The target is 3,4-dihydroxy-2-butanone 4-phosphate synthase from Comamonadaceae.

Target sequence: MTSTSEASLASTGASTIEVTLMPEVIAQIAAGKPVLVLDDADRENEADLICAAERITPAVMAMMIRDGSGIVCLCITPDKASELRLRPMVEVNRSRFATAFTQSIEAAHGVTTGVSAKDRVQTIHCALRSTLEHSEIVSPGHVFPLIAKPGGTLERDGHTEAAVDLPWLAGLAPAGVLCELMNPDGTMAKGEQVARFAMEHGLACTTVAAIAAHRRELAASR

Starting nanobody, numbered sequentially along its chain: EVQLVESGGGLVQPGRSLTLSCAASGFTYRFPSMGWYRQAPGKQRELVAAIHSRLKLYADSVKGRFTISRDNAKNSIYLQMNSLRPEDTALYYCALKAFDLDRPSPETKEYWGQGTQVTVSS

Predicted starting complex, target first:
């Protein structure tokens, strides 16, 4: 048992990653930095790069494409999904974790092929600006919306919900951009590999559980 | 410009202790990642310990013997090295790393000190 008093240990039991304190995580999200968010070892056992959709830049998107899976997801609330007229990608979701994909999206204008970091940022900004009456996106495209549960991390302990909760906690639009962190050899980054990436880039590292715990603390301290 | 000044190296006997210090200046990054790296002759530079906010990471070879700490008021980090071994002999560098959002092409920036020699007599 380590006696480290700096950051909360990850509760996985498989590795010891000292997480960043939630106020610092929230400050990094507010500034537009990506943060690393791990879920439970018994779930996906993966780390995602997460950035507030409102703050994303081509440089952050390039990191997600280069150092992540390149499958870049825009995590949104159900109300936003309705506003964008997005529906589940399939009628019956049989995926292992029931991840709530919709049809993919792309900016209607201001992009070339829609694949570059600049073009995907344009798509995200267009999605944020779109309303029921005035859409700036088309389908299909190269950004994959995910619909978070209405209760966020209090309802479901997934990265999708974390990606919506963190910008909301930071006072930003409740939408986040995520991409799973990968090693250069194409395997998923785990444990100490995630911590090393965080240190090499000066990025905060937290867990879905820590986000949920923070939300419960805020609700209780009223 | 960013400056990193290491101190505290020296010659010590196995089993003894040293404390390295690194004073950082010349930047406006709010909470950069800072750390200690070392390079022995003929070997590649390797991470020893790093700190970002409260997140700490140690190389396996030093866990339980070395402790990194930070004094934000002085923009300084420290490495307490206990139970030193001959294989800890190396040039120890302080590094500062930050994701720089304020540039036209934001990217991770790295800054390095000149290094301080630690020699543990064999």
């Amino acid at each position: 048992m380590t006696s480290t008093s700096e950051a909360s240990l990850a509760s996985t039991g498989a590795s010891t990653i000292e997480v960043t304190l939630m106020p610092e995580v929230i400050a990094q999200i507010a500034a537009g930095k990506p943060v690393l968010v791990l879920d439970d070892a018994d779930r996906e056992n993966e780390a995602d790069l997460i950035c507030a959709a409102e703050r994303i830049t081509p440089a952050v998107m390039a990191m997600m494409i280069r150092d992540g899976s390149g499958i870049v997801c825009l995590c949104i609330t159900p109300d936003k999904a309705s506003e964008l007229r997005l529906r589940p990608m399939v009628e019956v979701n049989r995926s292992r974790f029931a991840t709530a994909f919709t049809q993919s999206i792309e900016a209607a204008h201001g992009v070339t092929t829609g694949v570059s970091a600049k073009d995907r940022v344009q798509t995200i900004h267009c999605a944020l600006r779109s309303t029921l009456e005035h859409s700036e996106i088309v389908s299909p495209g190269h950004v994959f919306p995910l619909i978070a549960k209405p209760g966020g991390t209090l309802e479901r302990d997934g990265h999708t919900e974390a990606a919506v909760d963190l910008p909301w906690l930071a006072g930003l639009a409740p939408a986040g951009v995520l991409c799973e962190l990968m090693n250069p050899d194409g395997t998923m980054a785990k444990g100490e590999q995630v911590a090393r990436f965080a240190m090499e880039h000066g990025l905060a590292c937290t867990t879905v559980a820590a986000i949920a715990a923070h939300r419960r603390e805020l609700a209780a301290s009223r | 410009e960013v400056q990193l000044v290491e101190s505290g190296g020296g010659l010590v006997q196995p089993g003894r202790s040293l404390t390295l210090s690194c004073a950082a200046s010349g930047f406006t990054y709010r909470f950069p990642s800072m750390g200690w790296y070392r390079q022995a002759p003929g070997k590649q530079r390797e991470l020893v310990a790093a700190i970002h906010s409260r997140l700490k990471l140690y190389a396996d070879s030093v866990k339980g013997r070395f402790t990194i700490s930070r004094d934000n008021a002085k923009n300084s980090i420290y490495l307490q090295m206990n139970s030193l071994r001959p294989e800890d002999t190396a040039l120890y560098y302080c590094a500062l790393k930050a994701f720089d959002l304020d540039r036209p092409s934001p990217e991770t920036k790295e800054y390095w000190g000149q290094g301080t020699q630690v020699t543990v007599s064999s």

All structures and binding changes here are computed predictions rather than measurements.

## L55Y

Suppose L55Y is introduced. Is binding predicted to drop? Yes, it is predicted to drop sharply relative to the parent, the best design so far, which here is the starting nanobody.

The binder's Leu55, in CDR2, rests against Met199 on a target helix. The tyrosine variant cannot be placed reliably on the target. Its larger, hydroxyl-bearing ring may fit poorly where leucine makes a compact nonpolar contact, and Leu55 stays.

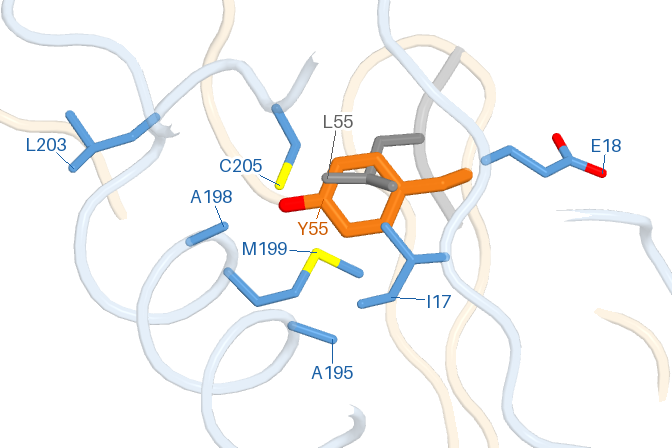
L55Y near target Ala195, Met199 and Leu203, with the old side chain gray, the new one orange and target residues blue. In every panel, a dashed line is a polar contact in that particular model; the text follows the consensus of the predictions, so the two can differ.

## F31K

If F31K went into the binder, would the complex be more or less stable? Less stable, the model predicts.

Phe31 in CDR1 lies against the target's helical Glu24. Lysine could in principle pair with that glutamate, but no dependable structure emerges to support this. The ring's packing may matter more than a complementary charge, and the parent keeps it.

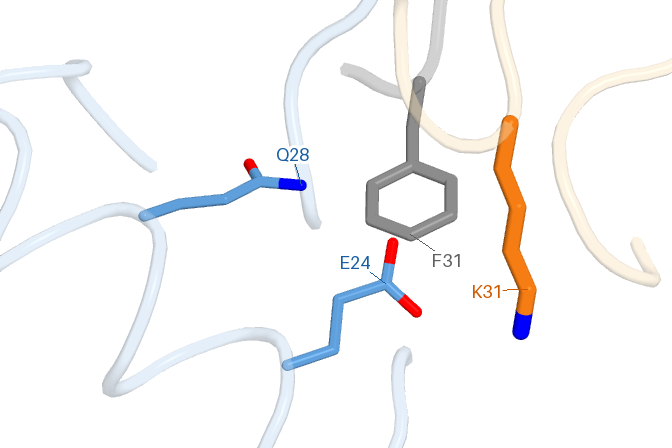
F31K beside target Glu24 and Gln28.

## F31R

Does F31R affect how the nanobody binds? It seems to: predicted binding weakens greatly.

This replacement also removes the ring that meets target Glu24, and the new contacts are uncertain. With both lysine and arginine faring poorly, a flexible cation appears to be a poor substitute for a broad hydrophobic surface. Phe31 remains.

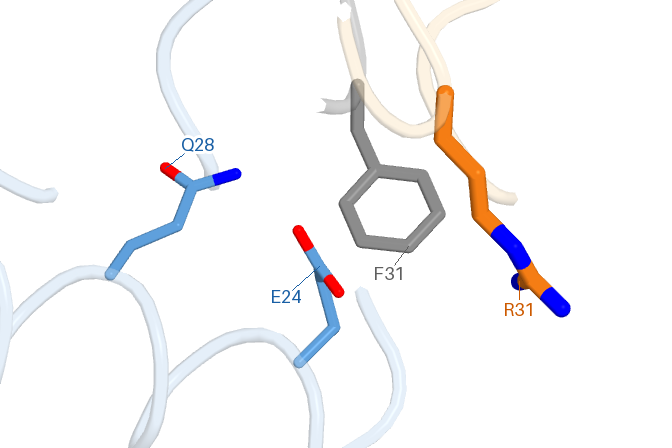
F31R with target Glu24 and Gln28.

## A98K

Does A98K leave binding increased, decreased or unchanged? Decreased, and by a large predicted margin.

Ala98 in CDR3 only grazes target His201, and the lysine variant has no trustworthy bound arrangement. So slight a contact does not explain the loss, though a long, charged side chain might crowd the base of the binder's loop. The replacement is dropped.

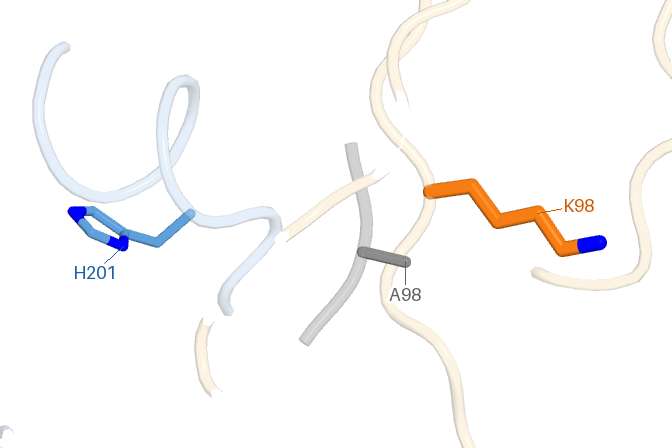
A98K next to target His201.

## L57T

Assume the binder carries L57T. Is binding expected to fall? Yes, it is expected to fall steeply.

Leu57 in CDR2 lies along a target helix, touching Glu192, Ala195, Arg196 and Met199. Even charged residues offer nonpolar carbon stems for such packing. The model cannot settle on a complex for the variant, but threonine is probably too short and polar to cover this surface. The parent stands.

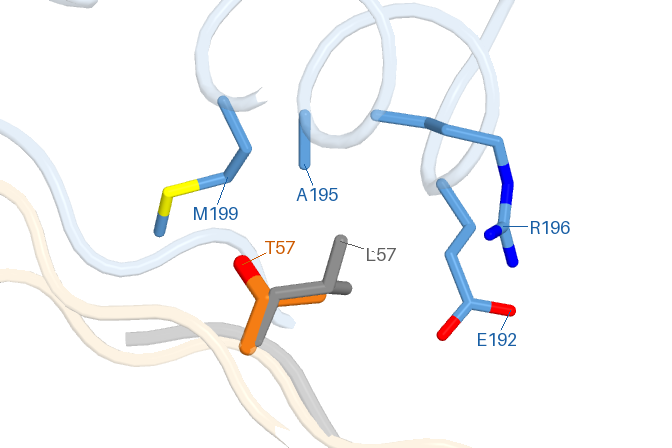
L57T, with the variant overlaid on the parent's pose, near target Glu192, Ala195, Arg196 and Met199.

## L57F

Would L57F make the complex more or less stable? Less stable, according to the prediction.

Phenylalanine keeps the position hydrophobic, but how it would meet the target helix is unresolved. Shape therefore seems to matter too: a rigid, flat ring may not nestle between target Ala195 and Met199 as leucine does. Leucine is retained.

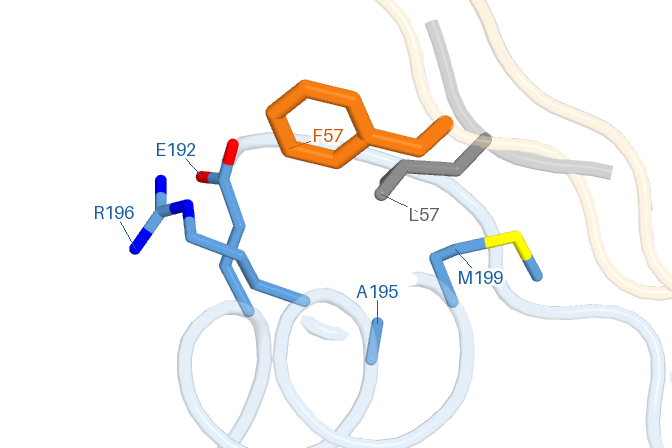
L57F alongside target Glu192, Ala195, Arg196 and Met199.

## F99L

Does F99L make a difference to binding? It doesn't appear to, as predicted binding stays about level.

Phe99 in CDR3 contacts target Val60, Met63 and Leu203, and its backbone hydrogen-bonds to the backbone of target His201. Leucine preserves that bond and the Met63 and Leu203 contacts, while trading Val60 for Pro34. This patch apparently accepts either hydrophobic shape. With no clear gain, the parent keeps Phe99.

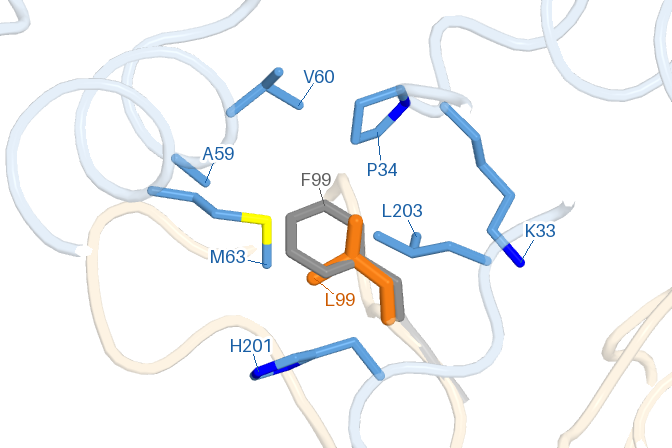
F99L among target Pro34, Val60, Met63, His201 and Leu203.

## L57V

Is binding increased, decreased or unchanged by L57V? It is predicted to decrease.

Valine is one carbon shorter than the leucine that spans the target helix from Glu192 to Met199. Its own contacts cannot be assigned with confidence. It does less harm than the similarly sized threonine, which suggests that both reach and nonpolar character count. The replacement is not kept.

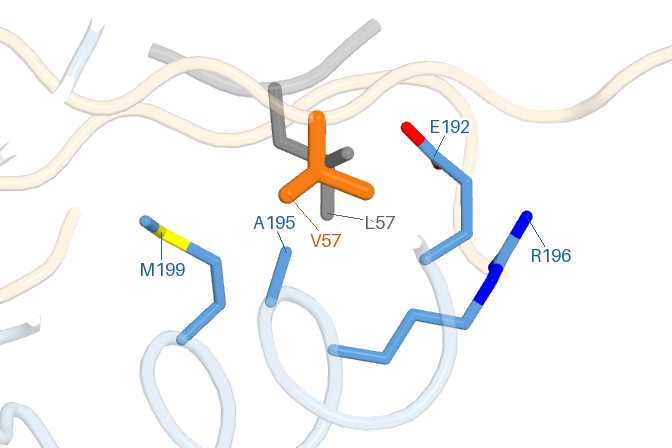
L57V facing target Glu192, Ala195, Arg196 and Met199.

## T108N

Does T108N improve recognition of the target? No, modelled recognition worsens.

Thr108 in CDR3 both hydrogen-bonds to target His201 and presses against it. Asparagine can also form hydrogen bonds, but the variant yields no reliable geometry. Its longer amide may be unable to combine bonding and packing as threonine does. Thr108 stays.

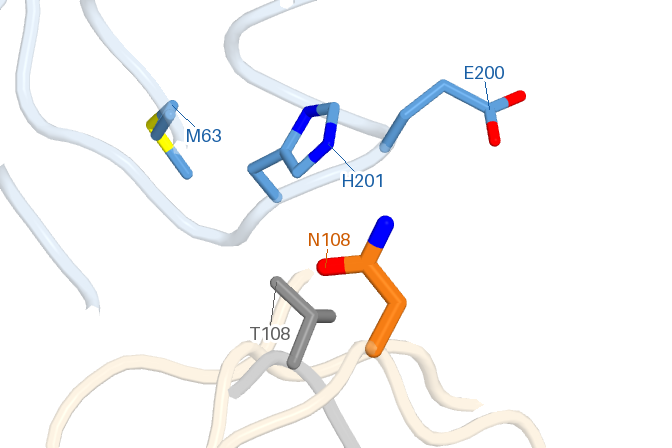
T108N near target Met63, Glu200 and His201.

## L57I

Suppose L57I is made. Is binding predicted to drop? No, it is predicted to hold about steady.

Isoleucine keeps the contacts with target Ala195, Arg196 and Met199 but loses Glu192, while the binder's His52 gains a contact with target Ala204. Isoleucine branches near the backbone just as valine and threonine do, so branching alone is unlikely to explain their losses. An aliphatic side chain of leucine's size seems to be what matters. The parent is unchanged.

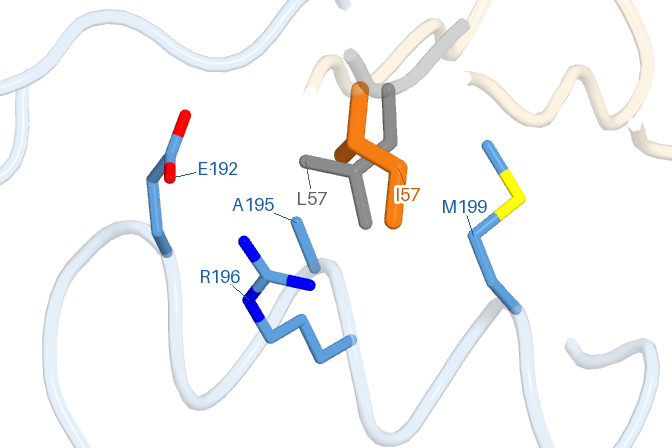
L57I with target Glu192, Ala195, Arg196 and Met199.

## R54Y

Does R54Y give better recognition of the target? No, recognition is predicted to worsen.

In the parent, Arg54 of CDR2 just brushes Glu18 and Leu21 on a target loop, and the tyrosine variant's placement is uncertain. Those faint contacts explain little, although removing a positive charge near target Glu18 may cost some attraction. Arginine is retained.

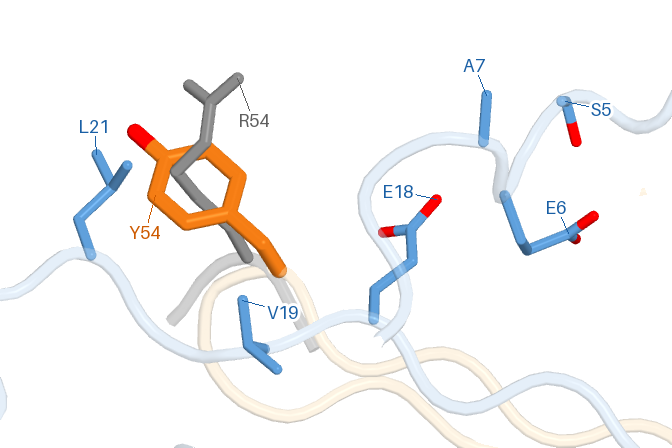
R54Y near target Glu18, Val19 and Leu21.

## E107L

If E107L went into the binder, would the complex be more or less stable? Much more stable, the model predicts.

Glu107 in CDR3 makes no persistent contact with the target. Leucine settles against the target's helical Ala59 and Met63, extending the nonpolar patch that the binder's Phe99 already uses. The gain plausibly comes from burying more hydrophobic surface and removing a charge from its edge. E107L is carried forward, and this variant becomes the parent.

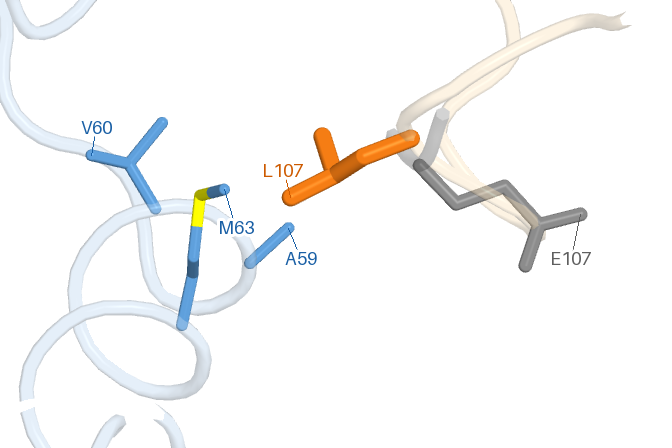
E107L beside target Ala59, Val60 and Met63.

## R30D

Does adding R30D to the new parent affect binding? It seems to: computed binding improves.

Arg30 in CDR1 makes only glancing contact with target Ala27. Aspartate forms a salt bridge with Lys33 on a target loop. It also sits near the like charge of target Glu24, and the binder's His52 no longer packs against target Leu203, but the new ion pair appears to outweigh these costs. R30D joins E107L in the parent.

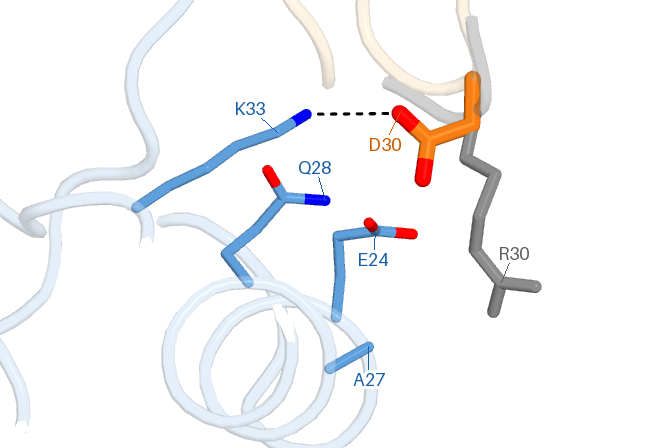
R30D among target Glu24, Ala27, Gln28 and Lys33.

## A98T

With A98T, is binding increased, decreased or unchanged? Decreased, by prediction.

Like alanine, threonine scarcely meets target His201, and it also skims target Gly202. The larger changes lie elsewhere. The binder's His52 regains its packing against target Leu203 and its Ser53 hydrogen-bonds to target Glu24, while its Asp30 loses both the salt bridge to target Lys33 and the unfavorable closeness to Glu24. Together with A98K, this suggests that extra bulk here disturbs how the binder's loops sit. Ala98 is kept.

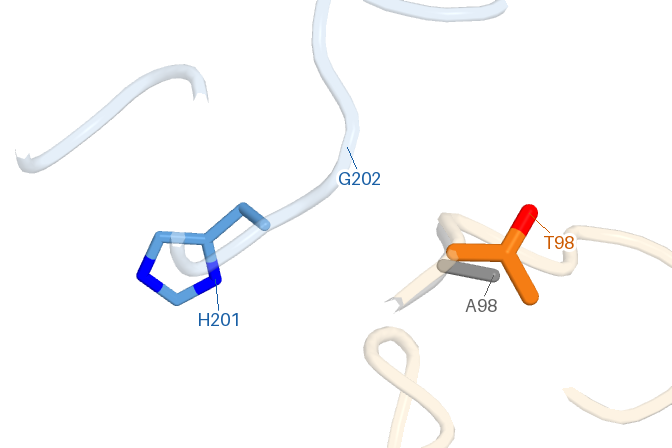
A98T next to target His201 and Gly202.

## What the target wants

The best design overall carries R30D and E107L, and is predicted to bind far better than the starting nanobody, with a confidently modelled interface.

Final sequence: EVQLVESGGGLVQPGRSLTLSCAASGFTYDFPSMGWYRQAPGKQRELVAAIHSRLKLYADSVKGRFTISRDNAKNSIYLQMNSLRPEDTALYYCALKAFDLDRPSPLTKEYWGQGTQVTVSS

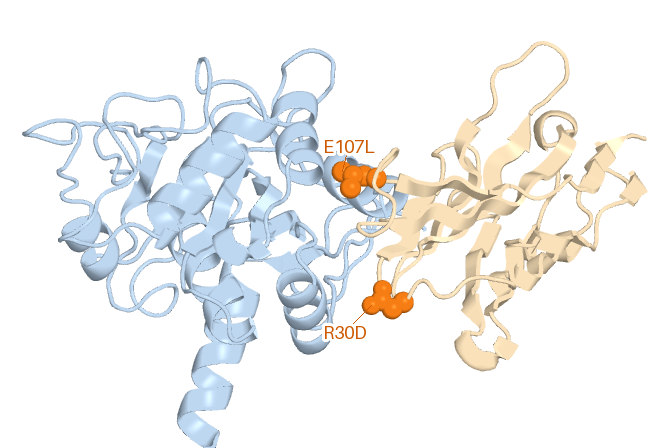
The whole final complex, with the target pale blue, the binder pale orange and the side chains from R30D and E107L as orange spheres.

The predictions favor nonpolar coverage of two target patches. Around target Met199, CDR2 supplies Ala50, Leu55 and Leu57, with isoleucine about as good at 57. Around target Ala59, Val60 and Met63, CDR3 does best with phenylalanine or leucine at 99 and leucine at 107. In CDR1, phenylalanine is favored at 31, where in the final complex it touches target Thr20, Glu24, Gln28, Leu203 and Ala204.

Polar binder residues are favored where they have a partner: Asp30 with target Lys33, Thr108 with target His201, and Arg54, which in the final complex forms a salt bridge with target Glu18. The binder's Tyr37 and Lys97 also engage target Glu200, and its Lys63 pairs with target Glu192, though no variant tests these.

On the binder, the predictions argue against aromatic rings at 55 and 57, shorter or polar side chains at 57, positive charge at 31, tyrosine at 54 and asparagine at 108. They also favor keeping position 98 as small as alanine, even though it hardly reaches the target.